Researcher: The target is pyridoxal phosphate homeostasis protein from Idiomarina.

Target sequence: MTVAMTTKVAEKITNNLAEIRQQLQILSEESPHQQSVKLLAVSKKHSLEAIKAAIAAGQMHFGENYVQEAVAKITQLKEQTTDPVQWHFIGPVQSNKTKDIAQHFDWVQSVEREKIARRLNEQRPDDSQQLNLLLQVNIDDDDNKSGLAPEQVEALAEYVMNCPKLKLRGLMTILKAGTTEDEREKSFQQMYKLYQQLQQTYGEQIDTLSMGMSGDMRQAVLEGANMVRIGTAIFGERES

Starting minibinder: EDDDDDDGLSPAARFLRRFRRQALRRYRRSGGRDPRARRLLRALARFRRRARRGAVDPDDDEIDLWLAYYDFIDI

Predicted structure:
Amino acid sequence: MTVAMTTKVAEKITNNLAEIRQQLQILSEESPHQQSVKLLAVSKKHSLEAIKAAIAAGQMHFGENYVQEAVAKITQLKEQTTDPVQWHFIGPVQSNKTKDIAQHFDWVQSVEREKIARRLNEQRPDDSQQLNLLLQVNIDDDDNKSGLAPEQVEALAEYVMNCPKLKLRGLMTILKAGTTEDEREKSFQQMYKLYQQLQQTYGEQIDTLSMGMSGDMRQAVLEGANMVRIGTAIFGERES
Amino acid sequence: EDDDDDDGLSPAARFLRRFRRQALRRYRRSGGRDPRARRLLRALARFRRRARRGAVDPDDDEIDLWLAYYDFIDI
């Protein structure tokens, strides 16, 4: 029974991944930007067994929001496989957790201020590959001042480019909930414009525009996203 | 309008409070079966109680709100 239940969960995850990848291939072919699209599997609050099932189906990029949970899964998985898994931290960065992030992750997509970038650079081990960074942009022009305003991107990007243990790869955004299709389209177009400007300044290393989730994946890809973040559609509802 | 009042909340907490009504609508539409909407509503209520006591830690309490919000929008 337990083995049969584990096999059914793995089969469901495999089928879900295949369906999503087929959708992304179709959208990539429709996109006027002719970009390939990478899938980020959002694995927060999912078991290591669910992650291993996704890895067996060929998924190598995983996103996590909770530092301690993620570190536990990352370290346990390293004991069990040599697959080239890439871990992305996509949650808000606490200043007192930057060491754990710098030591265990391959990407941080949620950098929005210089202090966090500085700590990540200082705390990245010397014998590790550069930590890949995306700058998180608050494209919705909200008065809460949370996130990087579009006009602040250039200054923070320049700072990161001078950090020897960090590698600037592009931009990320999380749109606020409840937006209309027209609002989302405008936001994605603005993000793509910022992304192109960053590429003009820093060249081909700027290769990642992380935007889009299950509900707006089509719009995001058609507007130039080349990494989408999918959780529940891969893994089902979370246990907790 | 009322959501823009200075009530001692940080900009991030004020932003996240604006999604309380959306979370409540989604929770009610589901017949109380939307665990992510429920979690965001609980996190907002907990933050408000801690703010009234003067017990808010910006690094911990605001992060808890952001995590609940990201869970709500499936990030």

Modeller: All structures and mutation effects here are inferred from computed predictions, not measured.

Researcher: What does D74P do in the first round?

Modeller: It underperforms in silico. Proline removes a charge and restricts the backbone in the binder's C-terminal loop, but neither version docks reliably, so contacts cannot explain the result. The starting design remains our template, the best design so far.

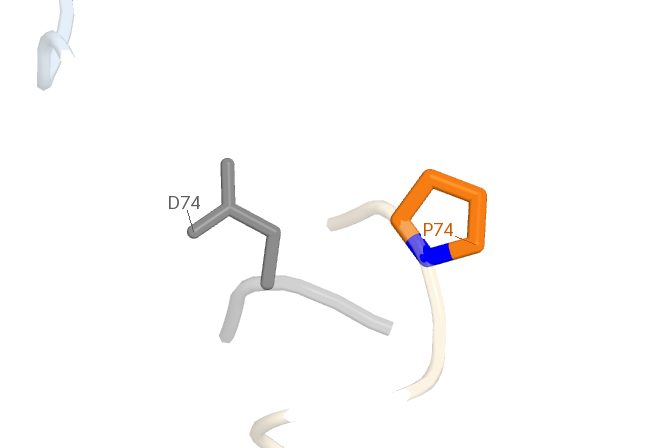
D74P, with the old binder laid onto the new pose: old side chain gray, new orange, and target residues, blue elsewhere, too distant to draw. Dashes in these pictures mark polar contacts in a single prediction; the description keeps to bonds found in a majority of the models.

Researcher: And I75H, next door?

Modeller: Predicted affinity falls. The binder's terminal residue trades a hydrophobic side chain for a more polar ring. With its placement uncertain before and after, the cause is unclear. Ile75 stays.

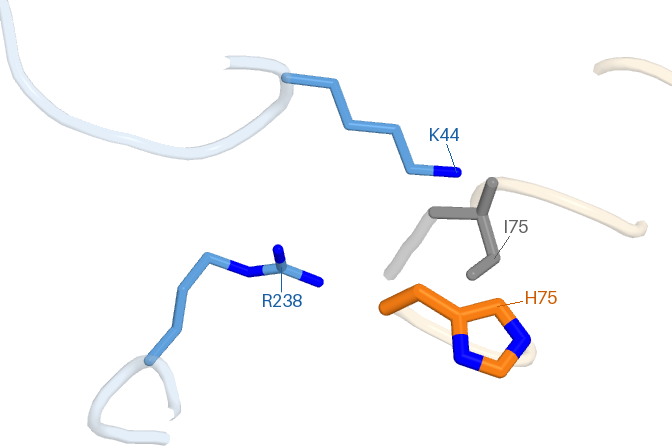
I75H near target Lys44 and Arg238, with the old binder laid onto the new pose.

Researcher: What about D59E, in helix 3?

Modeller: It is expected to enhance affinity and enters the template. The binder now adopts a credible pose, with Glu59 hydrogen bonding to target Ser95, including its backbone. Glutamate carries the same charge one carbon further out, so reach may be what helps.

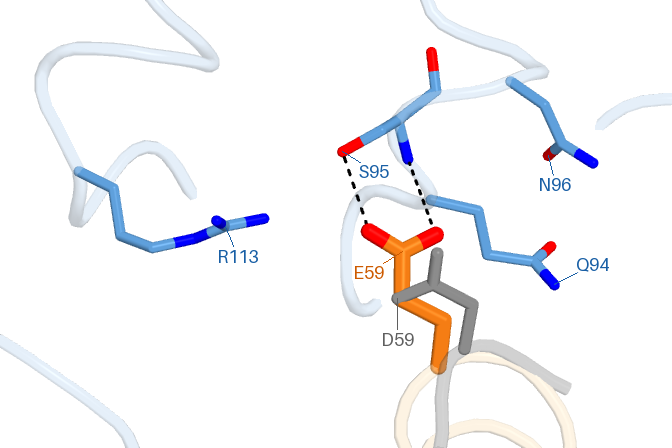
D59E beside target Gln94, Ser95 and Asn96.

Researcher: How does L67I+Y69K fare, further along that helix?

Modeller: The pair is predicted to be severely damaging. In the template, binder Leu67 rests against target Asn65, Tyr66 and Pro92, while binder Tyr69 hydrogen bonds to the backbone of target Ala177. With one side chain branching earlier and the other now positive, the pose becomes unreliable. Either mutation could be responsible, and neither is kept.

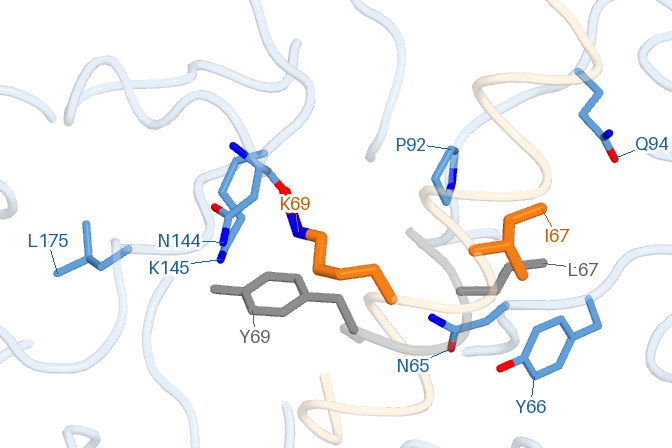
L67I+Y69K with target residues including Asn65, Tyr66, Pro92 and Leu175.

Researcher: And D71S, also in helix 3?

Modeller: Predicted affinity falls sharply. Binder Asp71 forms salt bridges with target Lys44 and Lys45 and a hydrogen bond with target Tyr66. The serine variant has no dependable pose, plausibly because a neutral hydroxyl cannot replace a carboxylate facing lysines. Asp71 stays.

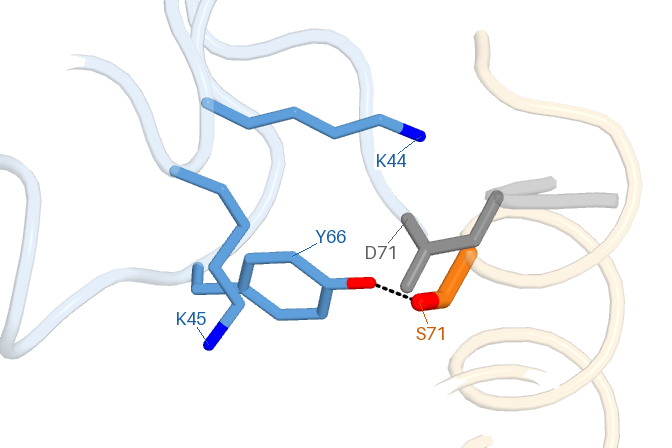
D71S beside target Lys44, Lys45 and Tyr66.

Researcher: What comes of A12R+I75V?

Modeller: It is computed to be unfavorable and is dropped. Binder Ala12, in helix 1, has no consistent partner. Binder Ile75 packs against target Ile174 and Met213, and its backbone hydrogen bonds to target Lys44 and Asn65. Docking becomes uncertain in the variant, which could reflect the shorter valine, the bulky charged arginine, or both.

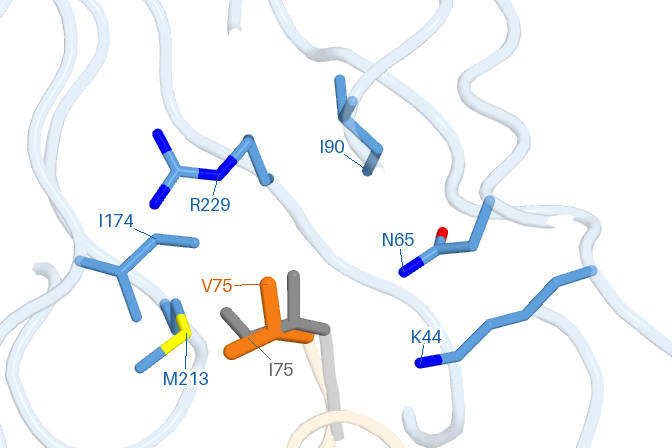
I75V among target Lys44, Asn65, Ile174 and Met213.

Researcher: What about P35L, in helix 2?

Modeller: It is predicted to be tolerated, with essentially no change, so the template keeps proline. Binder Pro35 only grazes target Glu237, Arg238 and Ser240, and leucine finds no lasting contact. Binder Arg36 also comes near the like-charged target Arg238. There seems little packing here to lose.

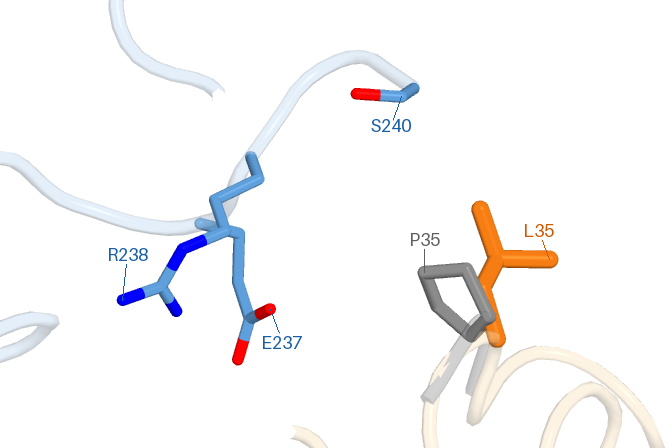
P35L near target Glu237, Arg238 and Ser240.

Researcher: Back at position 71, what does D71G do?

Modeller: It is expected to reduce affinity greatly and is discarded. Glycine offers no side chain to target Lys44, Lys45 or Tyr66, may loosen the helix, and leaves no trustworthy pose. Since serine fares similarly, the missing carboxylate is the likely common cause.

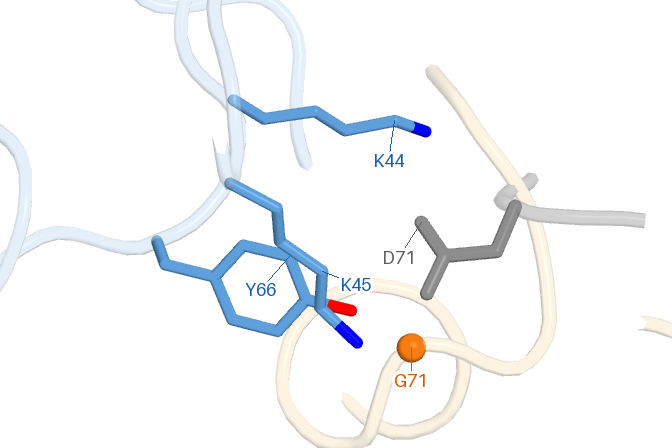
D71G laid onto the earlier design's pose, beside target Lys44, Lys45 and Tyr66.

Researcher: And L67R?

Modeller: It underperforms badly in silico, so Leu67 stays. Leucine's fit against target Asn65, Tyr66 and Pro92 gives way to uncertain docking. The tyrosine and proline rings probably suit a compact hydrophobic group better than a long, charged one.

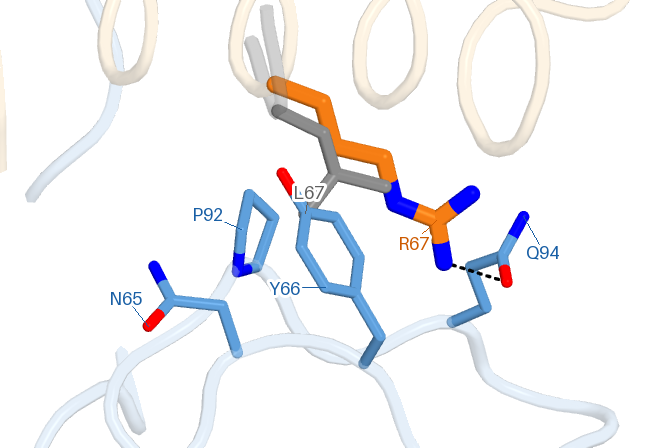
L67R with target Asn65, Tyr66, Pro92 and Gln94.

Researcher: How about Q22L, in helix 1?

Modeller: Predicted affinity rises, and Leu22 joins the template. The binder's glutamine merely brushes target Ala177, whereas leucine packs against it. A nonpolar side chain is plausibly a better neighbor for alanine's methyl group.

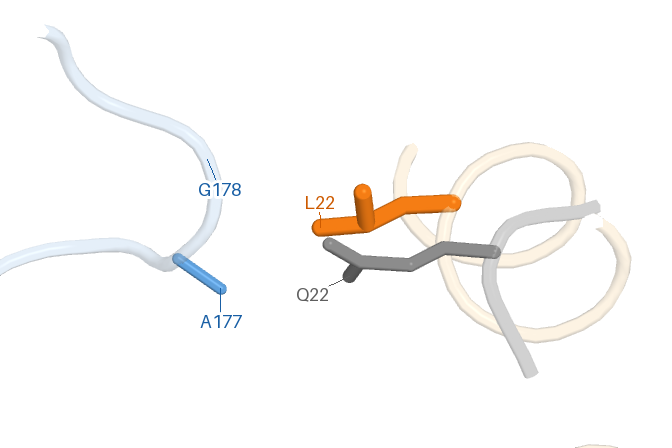
Q22L beside target Ala177 and Gly178.

Researcher: What happens with F15Y+E59S?

Modeller: This round is computed to be unfavorable, leaving the template unchanged. Binder Phe15, in helix 1, lies against target Asp141, Asn144 and Lys176; tyrosine, with its added hydroxyl, retains only Asn144. Binder Glu59 by now just skims target Gln94, Ser95 and Asn96, and serine skims only Gln94. Lost ring packing may matter, but the mutations' effects cannot be separated.

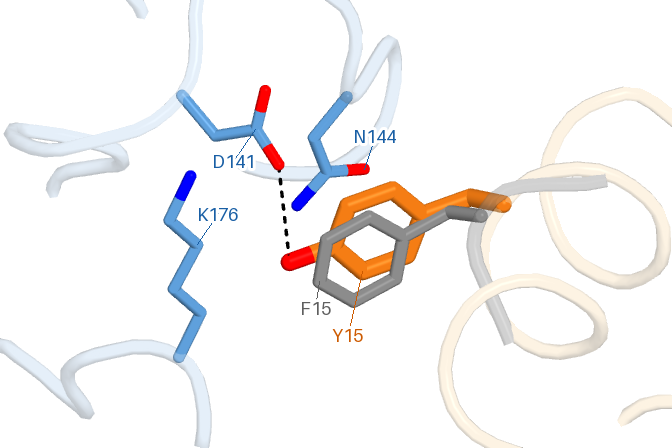
F15Y beside target Asp141, Asn144 and Lys176.

Researcher: And A12N+I73L?

Modeller: The pair is predicted to be advantageous, and both carry forward. Where alanine had no regular contact, binder Asn12 hydrogen bonds to the backbone of target Lys145 and Ser146. In helix 3, binder Ile73 lightly touches target Ile174, Leu175, Ala177 and Met213, while leucine settles onto Ala177 and Met213.

Elsewhere, binder Arg36 gains packing against target Glu237, and binder Arg39 gains a salt bridge to it and a hydrogen bond to the backbone of target Arg238. An amide suits exposed backbone and leucine suits a nonpolar patch, but neither earns the credit alone.

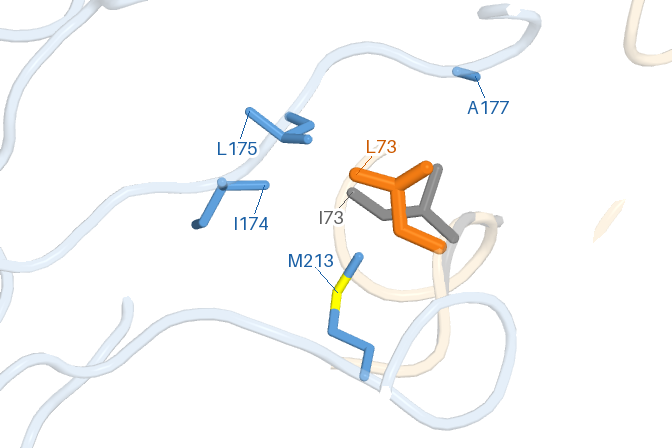
I73L among target Ile174, Leu175, Ala177 and Met213.

Researcher: What does Y69E do?

Modeller: Predicted affinity falls steeply, so Tyr69 stays. The binder's tyrosine hydrogen bonds to the backbone of target Ala177, and with glutamate the complex is no longer well defined. Lysine here was also part of a damaging pair, which is consistent with a need for the ring and its hydroxyl.

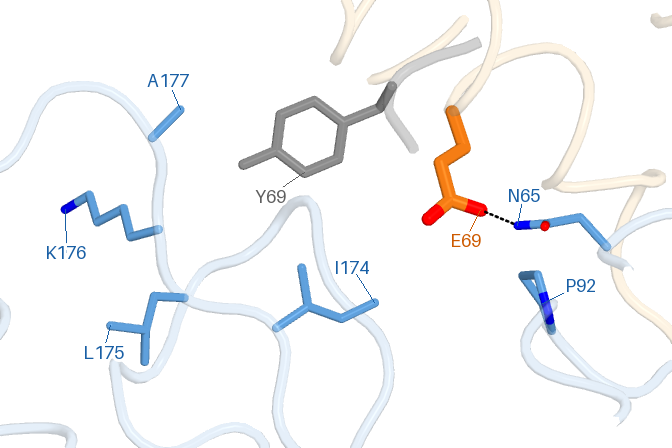
Y69E with target residues including Ile174, Leu175, Lys176 and Ala177.

Researcher: And W66Q, in helix 3?

Modeller: It outperforms the template in silico and replaces it. Binder Trp66 leans on target Ser146; glutamine hydrogen bonds to that serine and packs against target Pro92. Binder Phe15 also gains target Asp143, although binder Asn12 loses its hydrogen bond to the backbone of target Lys145. A slimmer, polar side chain may fit better between these target loops.

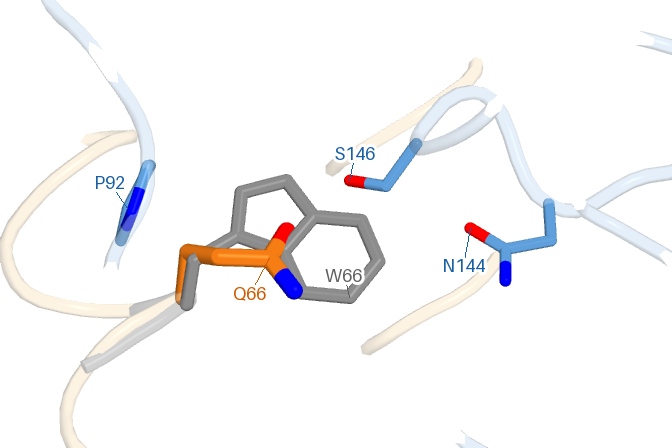
W66Q beside target Pro92, Asn144 and Ser146.

Researcher: How does F19R+I75V fare?

Modeller: It is computed to be strongly unfavorable and is not kept. Binder Phe19, in helix 1, covers target Lys176 and Ala177, whereas arginine only grazes target Asn144. Binder Val75 preserves isoleucine's contacts except for packing against target Arg229.

Binder Phe15 and Arg18 lose their packing and salt bridge, respectively, with target Asp141, and binder Pro35 comes off target Glu239, though binder Arg36 gains a hydrogen bond to target Thr232. A positive charge replacing a ring beside Lys176 could be costly, but valine appears in two unfavorable pairs and may contribute.

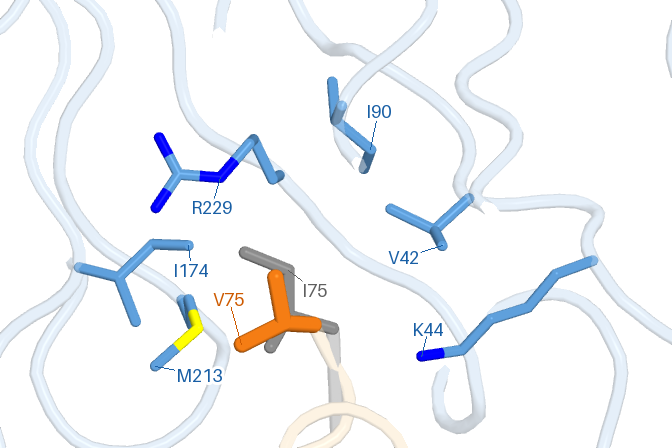
I75V among target Lys44, Ile174, Met213 and Arg229.

Researcher: What about F15V?

Modeller: It is expected to reduce affinity markedly, so Phe15 stays. The binder's ring spans target Asp141, Asp143 and Asn144, while valine reaches only Asp143. Binder Asn12 and Phe19 lose packing against target Lys145 and Lys176, respectively, and binder Arg18 swaps its salt bridge with target Asp141 for a hydrogen bond to the backbone of target Ala177. Target Arg238 gains a salt bridge with binder Asp74 but also lies near the like-charged binder Arg36. The ring probably helps seat helix 1.

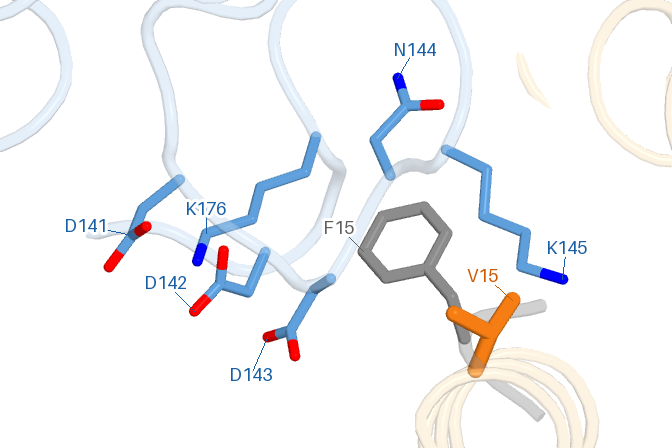
F15V with target residues including Asp141, Asp143, Asn144 and Lys176.

Researcher: Which design is best overall?

Modeller: The one carrying A12N+Q22L+D59E+W66Q+I73L. It far outperforms the start in silico, and its interface is predicted with confidence.

Final sequence: EDDDDDDGLSPNARFLRRFRRLALRRYRRSGGRDPRARRLLRALARFRRRARRGAVDPEDDEIDLQLAYYDFLDI

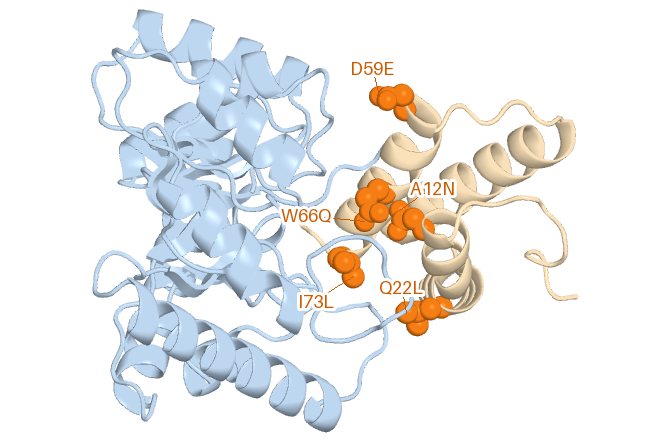
The final complex, with the target pale blue, the binder pale orange, and side chains that differ from the start as orange spheres.

Researcher: What does this target want from a binder?

Modeller: The predictions favor a helix 3 with an acid at 71 facing target Lys44, leucine at 67 against target Tyr66 and Pro92, and tyrosine at 69 reaching the backbone of target Ala177. They prefer glutamine to tryptophan at 66 and glutamate to aspartate at 59. Binder Tyr70, never varied, also contacts target Pro92, Gln136 and Ile174.

On helix 1, they favor phenylalanine at 15 against the target's Asp141 loop, with hydrophobic Phe19 and Leu22 around target Ala177. Binder Asn12 and Leu73 are supported only as a pair. In the final model, binder Arg36 and Arg39 pair with target Glu237, while the binder's tail hydrogen bonds to target Thr232 through Asp74 and rests Ile75 on target Ile174, Met213 and Arg229.

The predictions argue against removing the acid at 71, placing arginine at 67 or glutamate at 69, and shrinking Phe15. Arginine at 19 and valine at 75 also look risky, though the evidence comes only from paired mutations.